# Mutating a minibinder against an anti-sigma factor antagonist

The surface covered by this 85-residue helical minibinder combined hydrophobic side chains from two target helices with neighboring loops carrying acidic residues and a phenylalanine. The target was an anti-sigma factor antagonist from Solirubrobacterales. All structures and binding effects here were computed, and none was measured experimentally.

Target: MTIPSFRIRVVRNDEATHILPAGELDIATTPALEQAIETATSEPGASVVLDLRELTFMDSTGLRTLAQTNARAEADGFSLAIVRGPRQIERVLEISGLGALLPLVDASPDAESDGAPA

Starting binder: MSEEEKEELFELAKKVYRELVESEEFAKRFKSAGSGEFSEGFFFLEAIDSPLYYFLNVEDEEVRRRLYRALREFFLFLLRELRRR

Modelled complex:
């Protein structure tokens, strides 16, 4: 079921913790993303950027994870931004209606070093 | 039940998902139904992948094998229909 093609990079800078999942986000891999988010939001006033640019696939379990994270940001008061992913990810967000609810942002021109090399 | 059969079903479902989200006609059909919450499109997408969750949790071997055959045929059918377009 799971080939270790799914990976998550976490990069912390002065402004935010960047969480960069790569590969396929589905029922087998969403727990890893949820854990990374939980860790990054454990402190008061956390600021989190979920960067979807390296995702190649996302199903309904991934969509639920994003929706739940956004609801937590509102309830717990941490800052959340979600960097838009490739076309397939954009389409699943559009079809689901979730794209209109999430704090989606475009990658900045300066994001060539997105998530700064570890 | 083998891990290969599980992986086969997940890969088929992912292929269906990818074909659906690339369909301009499908995206247009559900796009305007949004009401600020999950749309009908979300529940349609969930209907494709949620049976895999139930499949993973079925303990009765006979039931699991019937689900495997049904899901496999269902995904293959969907792929054929999507690719005819």
């Amino acid at each position: 079921m799971t080939i270790p093609s799914f990976r998550i990079r976490v990069v912390r800078n002065d402004e935010a913790t960047h969480i960069l999942p790569a590969g396929e986000l589905d029922i087998a891999t969403t727990p890893a993303l949820e854990q990374a988010i939980e860790t990054a939001t454990s402190e008061p006033g956390a600021s989190v950027v979920l960067d979807l640019r390296e995702l190649t696939f996302m199903d309904s379990t991934g969509l639920r994870t994003l929706a739940q994270t956004n609801a937590r940001a509102e309830a717990d008061g941490f800052s959340l931004a979600i960097v838009r992913g490739p076309r397939q990810i954009e389409r699943v967000l559009e079809i689901s209606g979730l794209g209109a609810l999430l704090p989606l942002v475009d990658a900045s021109p300066d994001a060539e070093s997105d998530g700064a090399p570890a | 039940m083998s891990e290969e059969e599980k992986e086969e079903l997940f890969e088929l479902a992912k292929k269906v998902y990818r074909e659906l989200v690339e369909s301009e006609e499908f995206a247009k059909r559900f796009k305007s139904a949004g009401s600020g919450e999950f749309s009908e499109g979300f529940f349609f997408l969930e209907a494709i992948d949620s049976p895999l969750y139930y499949f993973l949790n079925v303990e009765d071997e006979e039931v699991r094998r019937r689900l495997y055959r049904a899901l496999r045929e269902f995904f293959l059918f969907l792929l054929r229909e999507l690719r005819r377009r």

Mutations always refer to the binder, and the residues they touched belong to the target. Each design was compared with the parent, meaning the best design so far.

## 1. Y17Q, V21L, E37G

Y17 lay against target F57 and D59 and hydrogen-bonded to the S60 backbone. V21, also in helix 1, touched R91 and V92, while loop residue E37 grazed L101. Computed binding went up, and this became the parent.

Q17 kept F57 and bonded to the M58 backbone, L21 additionally reached I95, and binder Y53 gained a hydrogen bond to D59. Fuller hydrophobic packing may have helped, though no mutation was tested alone.

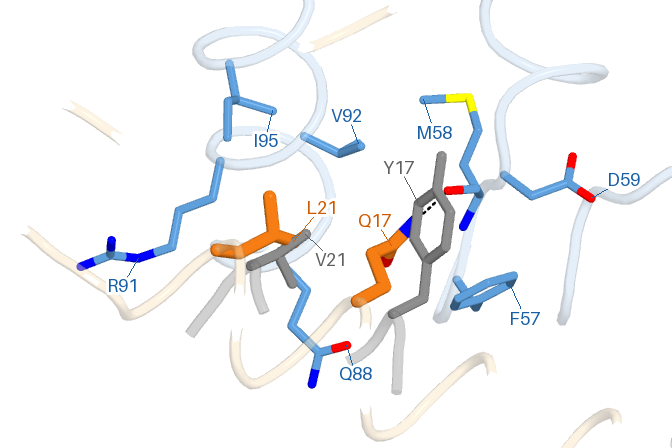
V21L and Y17Q near target F57, M58 and I95, with old side chains gray, new ones orange and target residues blue. Dashes in these pictures mark polar contacts in a single prediction; a bond that most other predictions lack is treated as absent in the text.

## 2. K14L, L21N, Y53R

K14 in helix 1 touched target F57 and formed a salt bridge with E24, L21 covered V92 and I95, and Y53 in helix 3 contacted I27, T61 and D59. The predicted loss was large, with no reliable binding pose. Removing a charge pair while making hydrophobic contacts polar was a plausible cause.

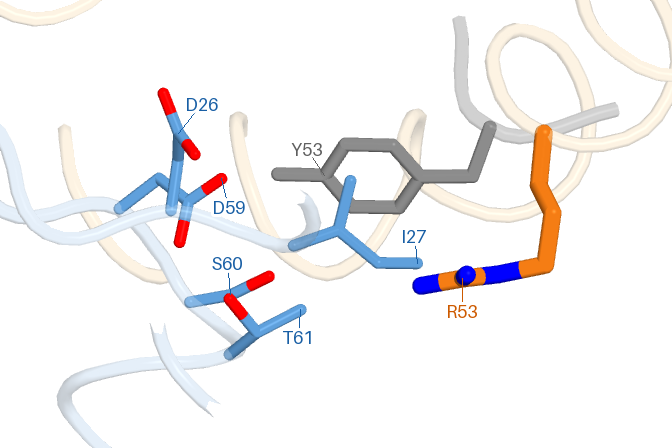
Y53R, overlaid on the parent's pose, near target I27, D59 and T61.

## 3. L21F, F42N, F43Y

L21 sat against target R91, V92 and I95. In helix 3, F42 nestled among S60, L63, R64 and S96, while F43 brushed R64. Computed binding fell sharply, and the binder could not be placed confidently. Asparagine probably could not fill the space left by the F42 ring.

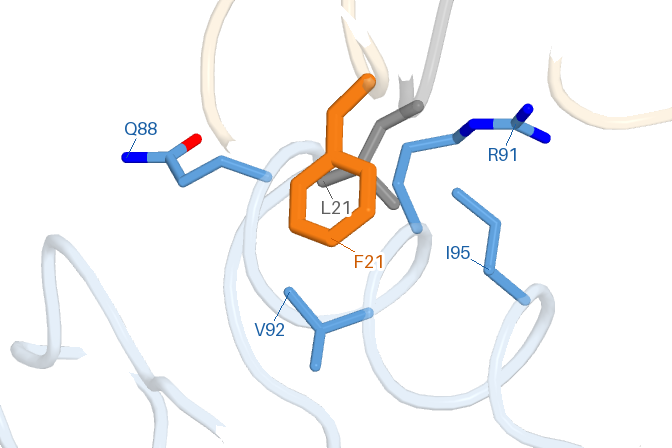
L21F beside target R91, V92 and I95.

## 4. F26Y, F30N, S39D

In helix 2, F26 rested on target I95 and F30 grazed it. The loop side chain of S39 hydrogen-bonded to the I95 and S96 backbone. These mutations were predicted to weaken binding.

Y26 kept its contact and N30 bonded to the I95 backbone, but D39 lost serine's side-chain bonds. That may have mattered, since aspartate cannot donate hydrogen bonds as a hydroxyl does.

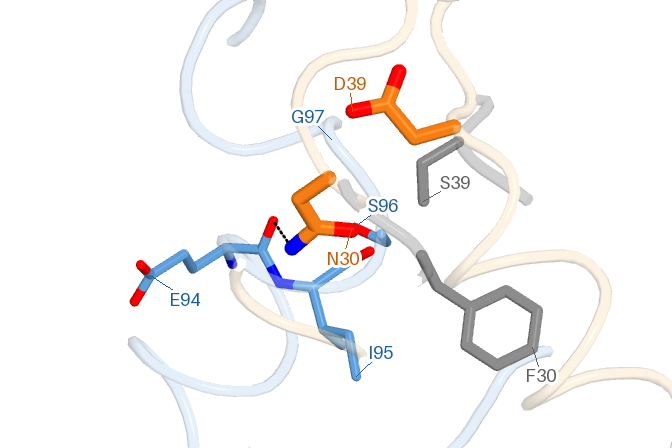
S39D and F30N near target I95, S96 and G97.

## 5. L21D, F38I, E46T

L21 covered target V92 and I95, loop residue F38 touched R64, A67 and L98, and E46 in helix 3 paired with R64. The set was computed to be very unfavorable, leaving no dependable pose. A charge on a hydrophobic patch and a lost salt bridge were both likely costs.

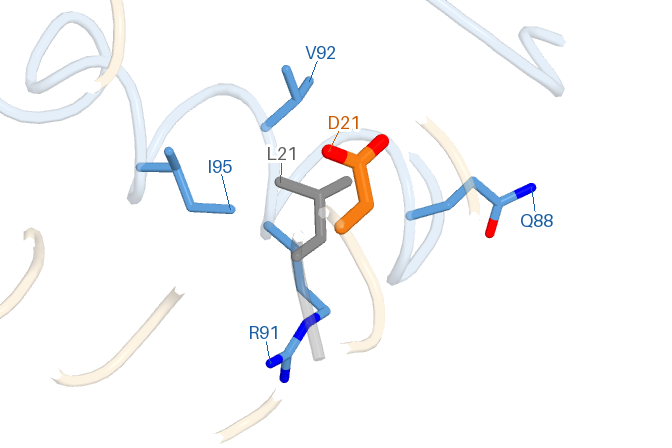
L21D facing target V92 and I95.

## 6. K14W, Q17M, E22N

Along helix 1, K14 paired with target E24, Q17 bonded to the M58 backbone, and E22 paired with R87. Computed binding dropped steeply, and the pose became uncertain. None of the replacements could readily reproduce those polar interactions, which may explain the drop.

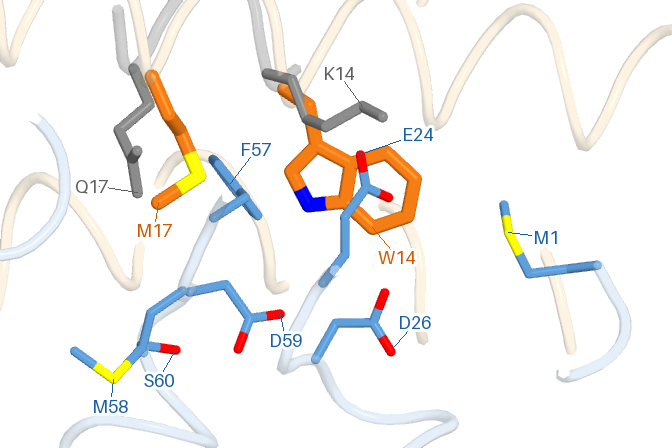
K14W and Q17M near target E24, F57 and M58.

## 7. K14W, F38N, D49T

K14 paired with target E24, F38 lay on A67 and L98, and D49 in helix 3 hydrogen-bonded to the side chain and backbone of S60. The combination was predicted to be very harmful. No trustworthy pose emerged, perhaps because separate anchors were disturbed together.

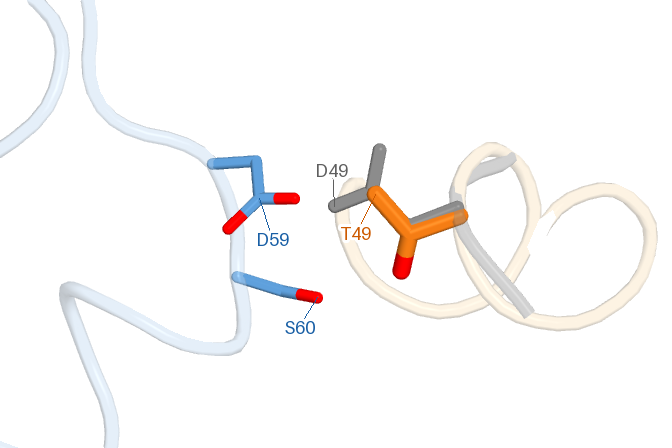
D49T, superimposed on the parent's pose, beside target D59 and S60.

## 8. F30H, S32R, L45Q

F30 grazed target I95, loop residue S32 had no lasting contact, and L45 in helix 3 lightly touched S60, L63, V92 and I95. A large predicted loss followed.

H30 settled against I95, while Q45 only brushed S60. Leucine may have completed a hydrophobic cluster or supported the binder's fold despite its light contacts.

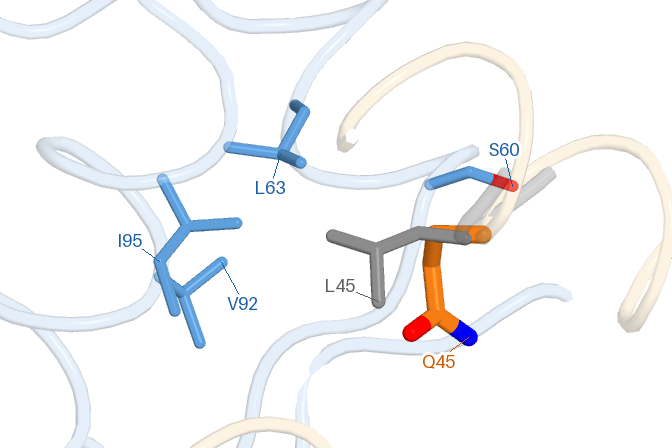
L45Q among target S60, L63, V92 and I95.

## 9. L21W, F38Y, S39G

L21 touched target R91, V92 and I95, F38 touched R64, A67 and L98, and S39 bonded to the I95 and S96 backbone. Computed binding went far down.

W21 kept V92 but shifted toward F57 and M58, and binder Q17 lost its M58 bond. Y38 retained A67 and L98, and G39 kept only the main-chain bond. Crowding by tryptophan and the missing serine hydroxyl could both have contributed.

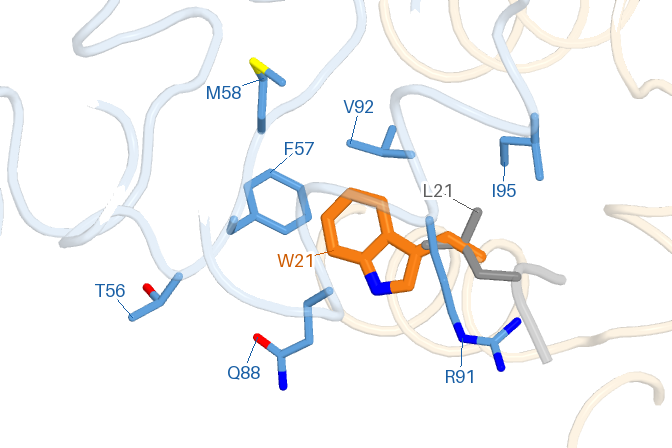
L21W near target F57, M58 and V92.

## 10. K14M, E22R, L45Y

K14 and E22 formed salt bridges with target E24 and R87, and L45 skimmed the hydrophobic patch. The mutations were predicted to weaken binding greatly.

Both bridges disappeared, although binder R18 picked up target E24. Y45 reached D59, L63 and V92 and bonded to the M58 backbone, which binder Q17 released. The new contacts apparently did not repay the lost ones.

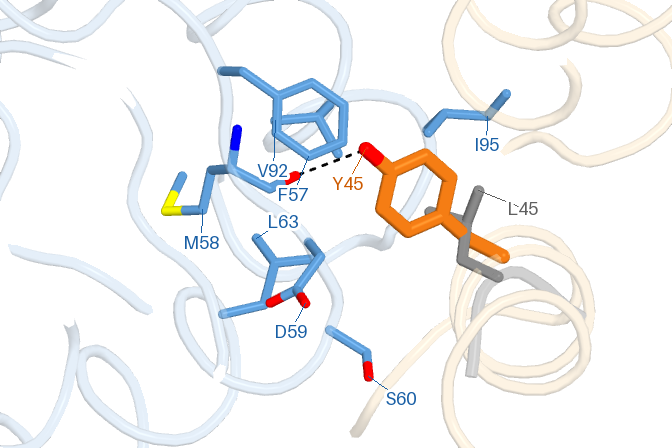
L45Y near target M58, D59, L63 and V92.

## 11. K14D, L45V, Y53L

K14 paired with target E24, L45 brushed L63 and V92, and Y53 touched I27 and bonded to D59. The result was a heavy predicted loss without a reliable pose. Aspartate probably repelled the acidic loop, and leucine could not replace tyrosine's hydrogen bond.

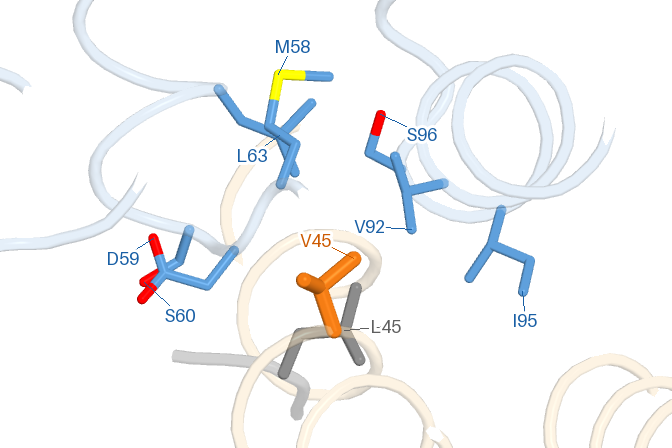
L45V beside target L63, V92 and I95.

## 12. K14D, E22D, D49E

K14 and E22 paired with target E24 and R87, while D49 held S60. This design was computed to be strongly unfavorable.

E49 preserved the S60 bonds, but D22 lost contact and D14 sat near target E24, D26 and D59. Repulsion from those acids was a likely contributor.

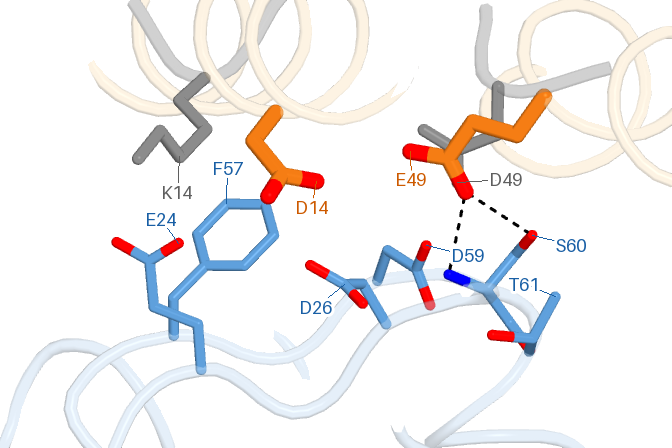
K14D and D49E near target E24, D26, D59 and S60.

## 13. E22L, F26Y, G41L

E22 paired with target R87, F26 rested on I95, and G41 in helix 3 just reached I95. Computed binding fell a long way, and the pose was unresolved. The lost charge or crowding at binder position 41 might have been responsible.

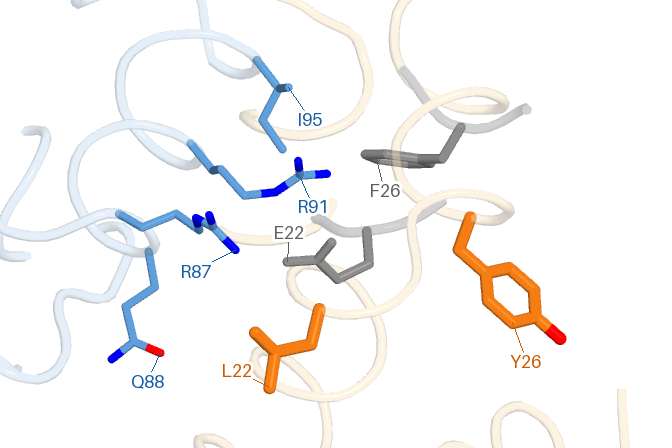
E22L and F26Y near target R87, R91 and I95.

## 14. Q17P, E22D, A70G

Q17 bonded to the target M58 backbone, E22 paired with R87, and A70 in helix 4 had no steady partner. The mutations were predicted to be severely harmful, with no convincing pose. Proline and glycine both tend to destabilize helices, so the fold may have suffered.

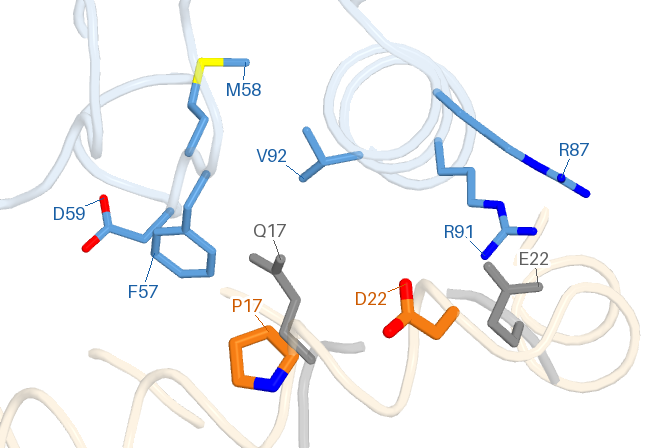
Q17P and E22D near target F57, M58 and R87.

## 15. K14L, S39L, L45N

K14 paired with target E24, S39 bonded to the I95 and S96 backbone, and L45 grazed L63 and V92. Predicted binding weakened greatly, and no clear pose remained. Two polar anchors had turned hydrophobic and a hydrophobic position polar, probably mismatching the surface.

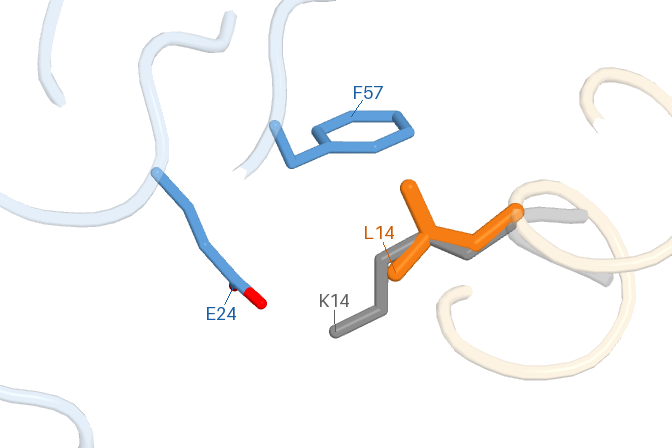
K14L, placed on the parent's pose, beside target E24 and F57.

## 16. Q17F, L21V, G37R

Q17 contacted target F57 and M58, L21 covered V92 and I95, and G37 brushed G97 and L101. Computed binding went down sharply, leaving no dependable contacts to explain why. Valine had been present in the starting complex, so L21V seemed unlikely to be the whole cause.

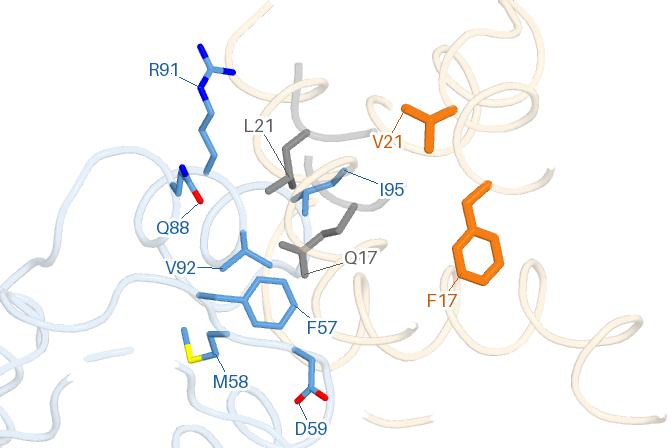
L21V and Q17F, overlaid on the parent's pose, near target F57, M58 and V92.

## 17. A27V, K31A, R64K

Binder A27 in helix 2, K31 in the following loop and R64 in helix 4 all lacked steady target contacts. The mutations were predicted to be helpful and were carried forward.

V27 reached target E94 and I95, A31 touched I95, and K64 still had no partner. Extra nonpolar coverage around I95 was a plausible reason.

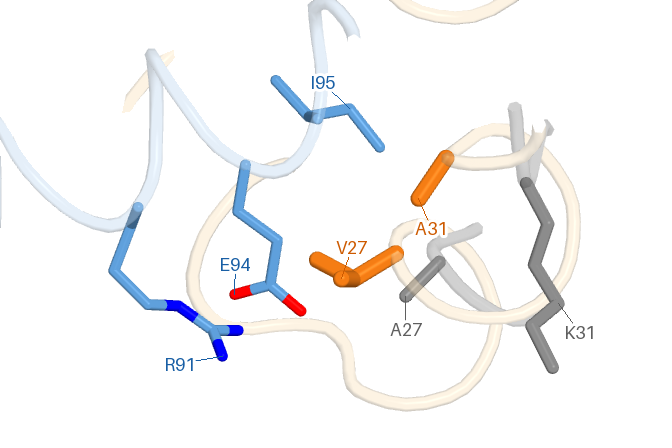
A27V and K31A near target E94 and I95.

## 18. E25R, S32K, G41A

E25 in helix 2 and S32 in the loop had no persistent contacts, and G41 grazed target I95. Computed binding went up, making this the new parent.

R25 and K32 made no steady contacts, A41 still only grazed I95, and binder F10 gained I27 while some other packing was lost. The contacts did not clearly explain the gain, though alanine may have steadied helix 3.

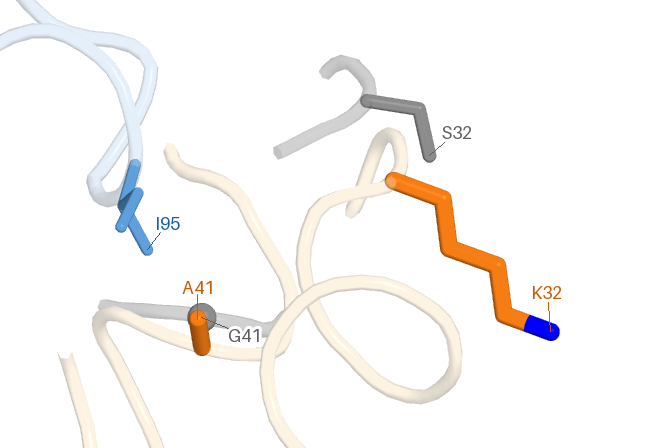
G41A and S32K with target I95.

## 19. E7F, S39L, Y53F

E7 in helix 1 brushed target T2, S39 bonded to the I95 and S96 backbone, and Y53 now touched only I27. The set was computed to be unfavorable.

F7 reached M1 and F53 kept I27. L39 lay against S96 and G97 but lacked serine's side-chain bonds, again suggesting that the hydroxyl mattered.

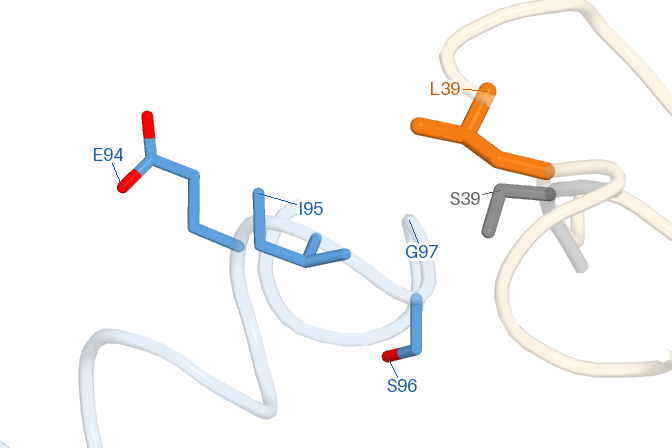
S39L beside target I95, S96 and G97.

## The resulting binder

Design 18 was the best overall, with a large predicted gain over the start. It carried Y17Q, V21L, E25R, A27V, K31A, S32K, E37G, G41A and R64K.

Final binder: MSEEEKEELFELAKKVQRELLESERFVKRFAKAGSGGFSEAFFFLEAIDSPLYYFLNVEDEEVKRRLYRALREFFLFLLRELRRR

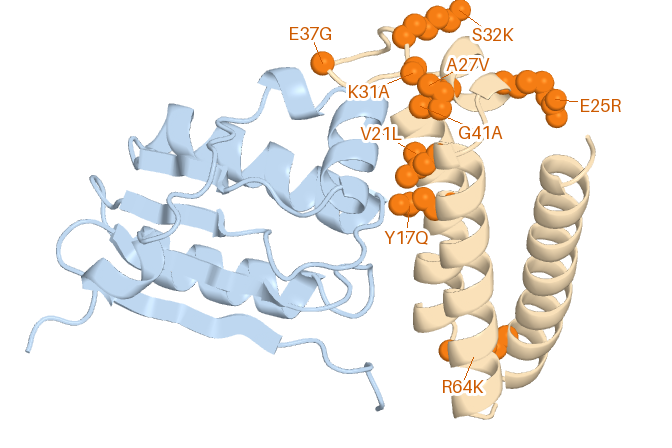
The final complex, with the target pale blue, the binder pale orange and side chains changed from the start as orange spheres.

## What this target wants

Because mutations came in groups, preferences at single positions remain inferences. The predictions favored moderately sized hydrophobic side chains around target V92 and I95, supplied by binder L21 and V27 with L45 nearby. Aromatic rings covered the flanking surface, with binder F42 on target L63 and R64, F38 on A67 and L98, and F10 and Y53 on I27.

The favored polar groups were a positive K14 by target E24, a Q17 amide at the M58 backbone, an S39 hydroxyl at the I95 and S96 backbone, and acidic E46 and D49 at R64 and S60. Every design replacing binder E22 also lost computed binding, although its salt bridge was absent from the final interface.

The predictions disfavored designs with acidic or hydrophobic residues at binder position 14, polar or aromatic residues at 21, or replacements for S39 or L45. After the early changes in helix 1, predicted gains came from leaving these positions intact and adjusting the rim.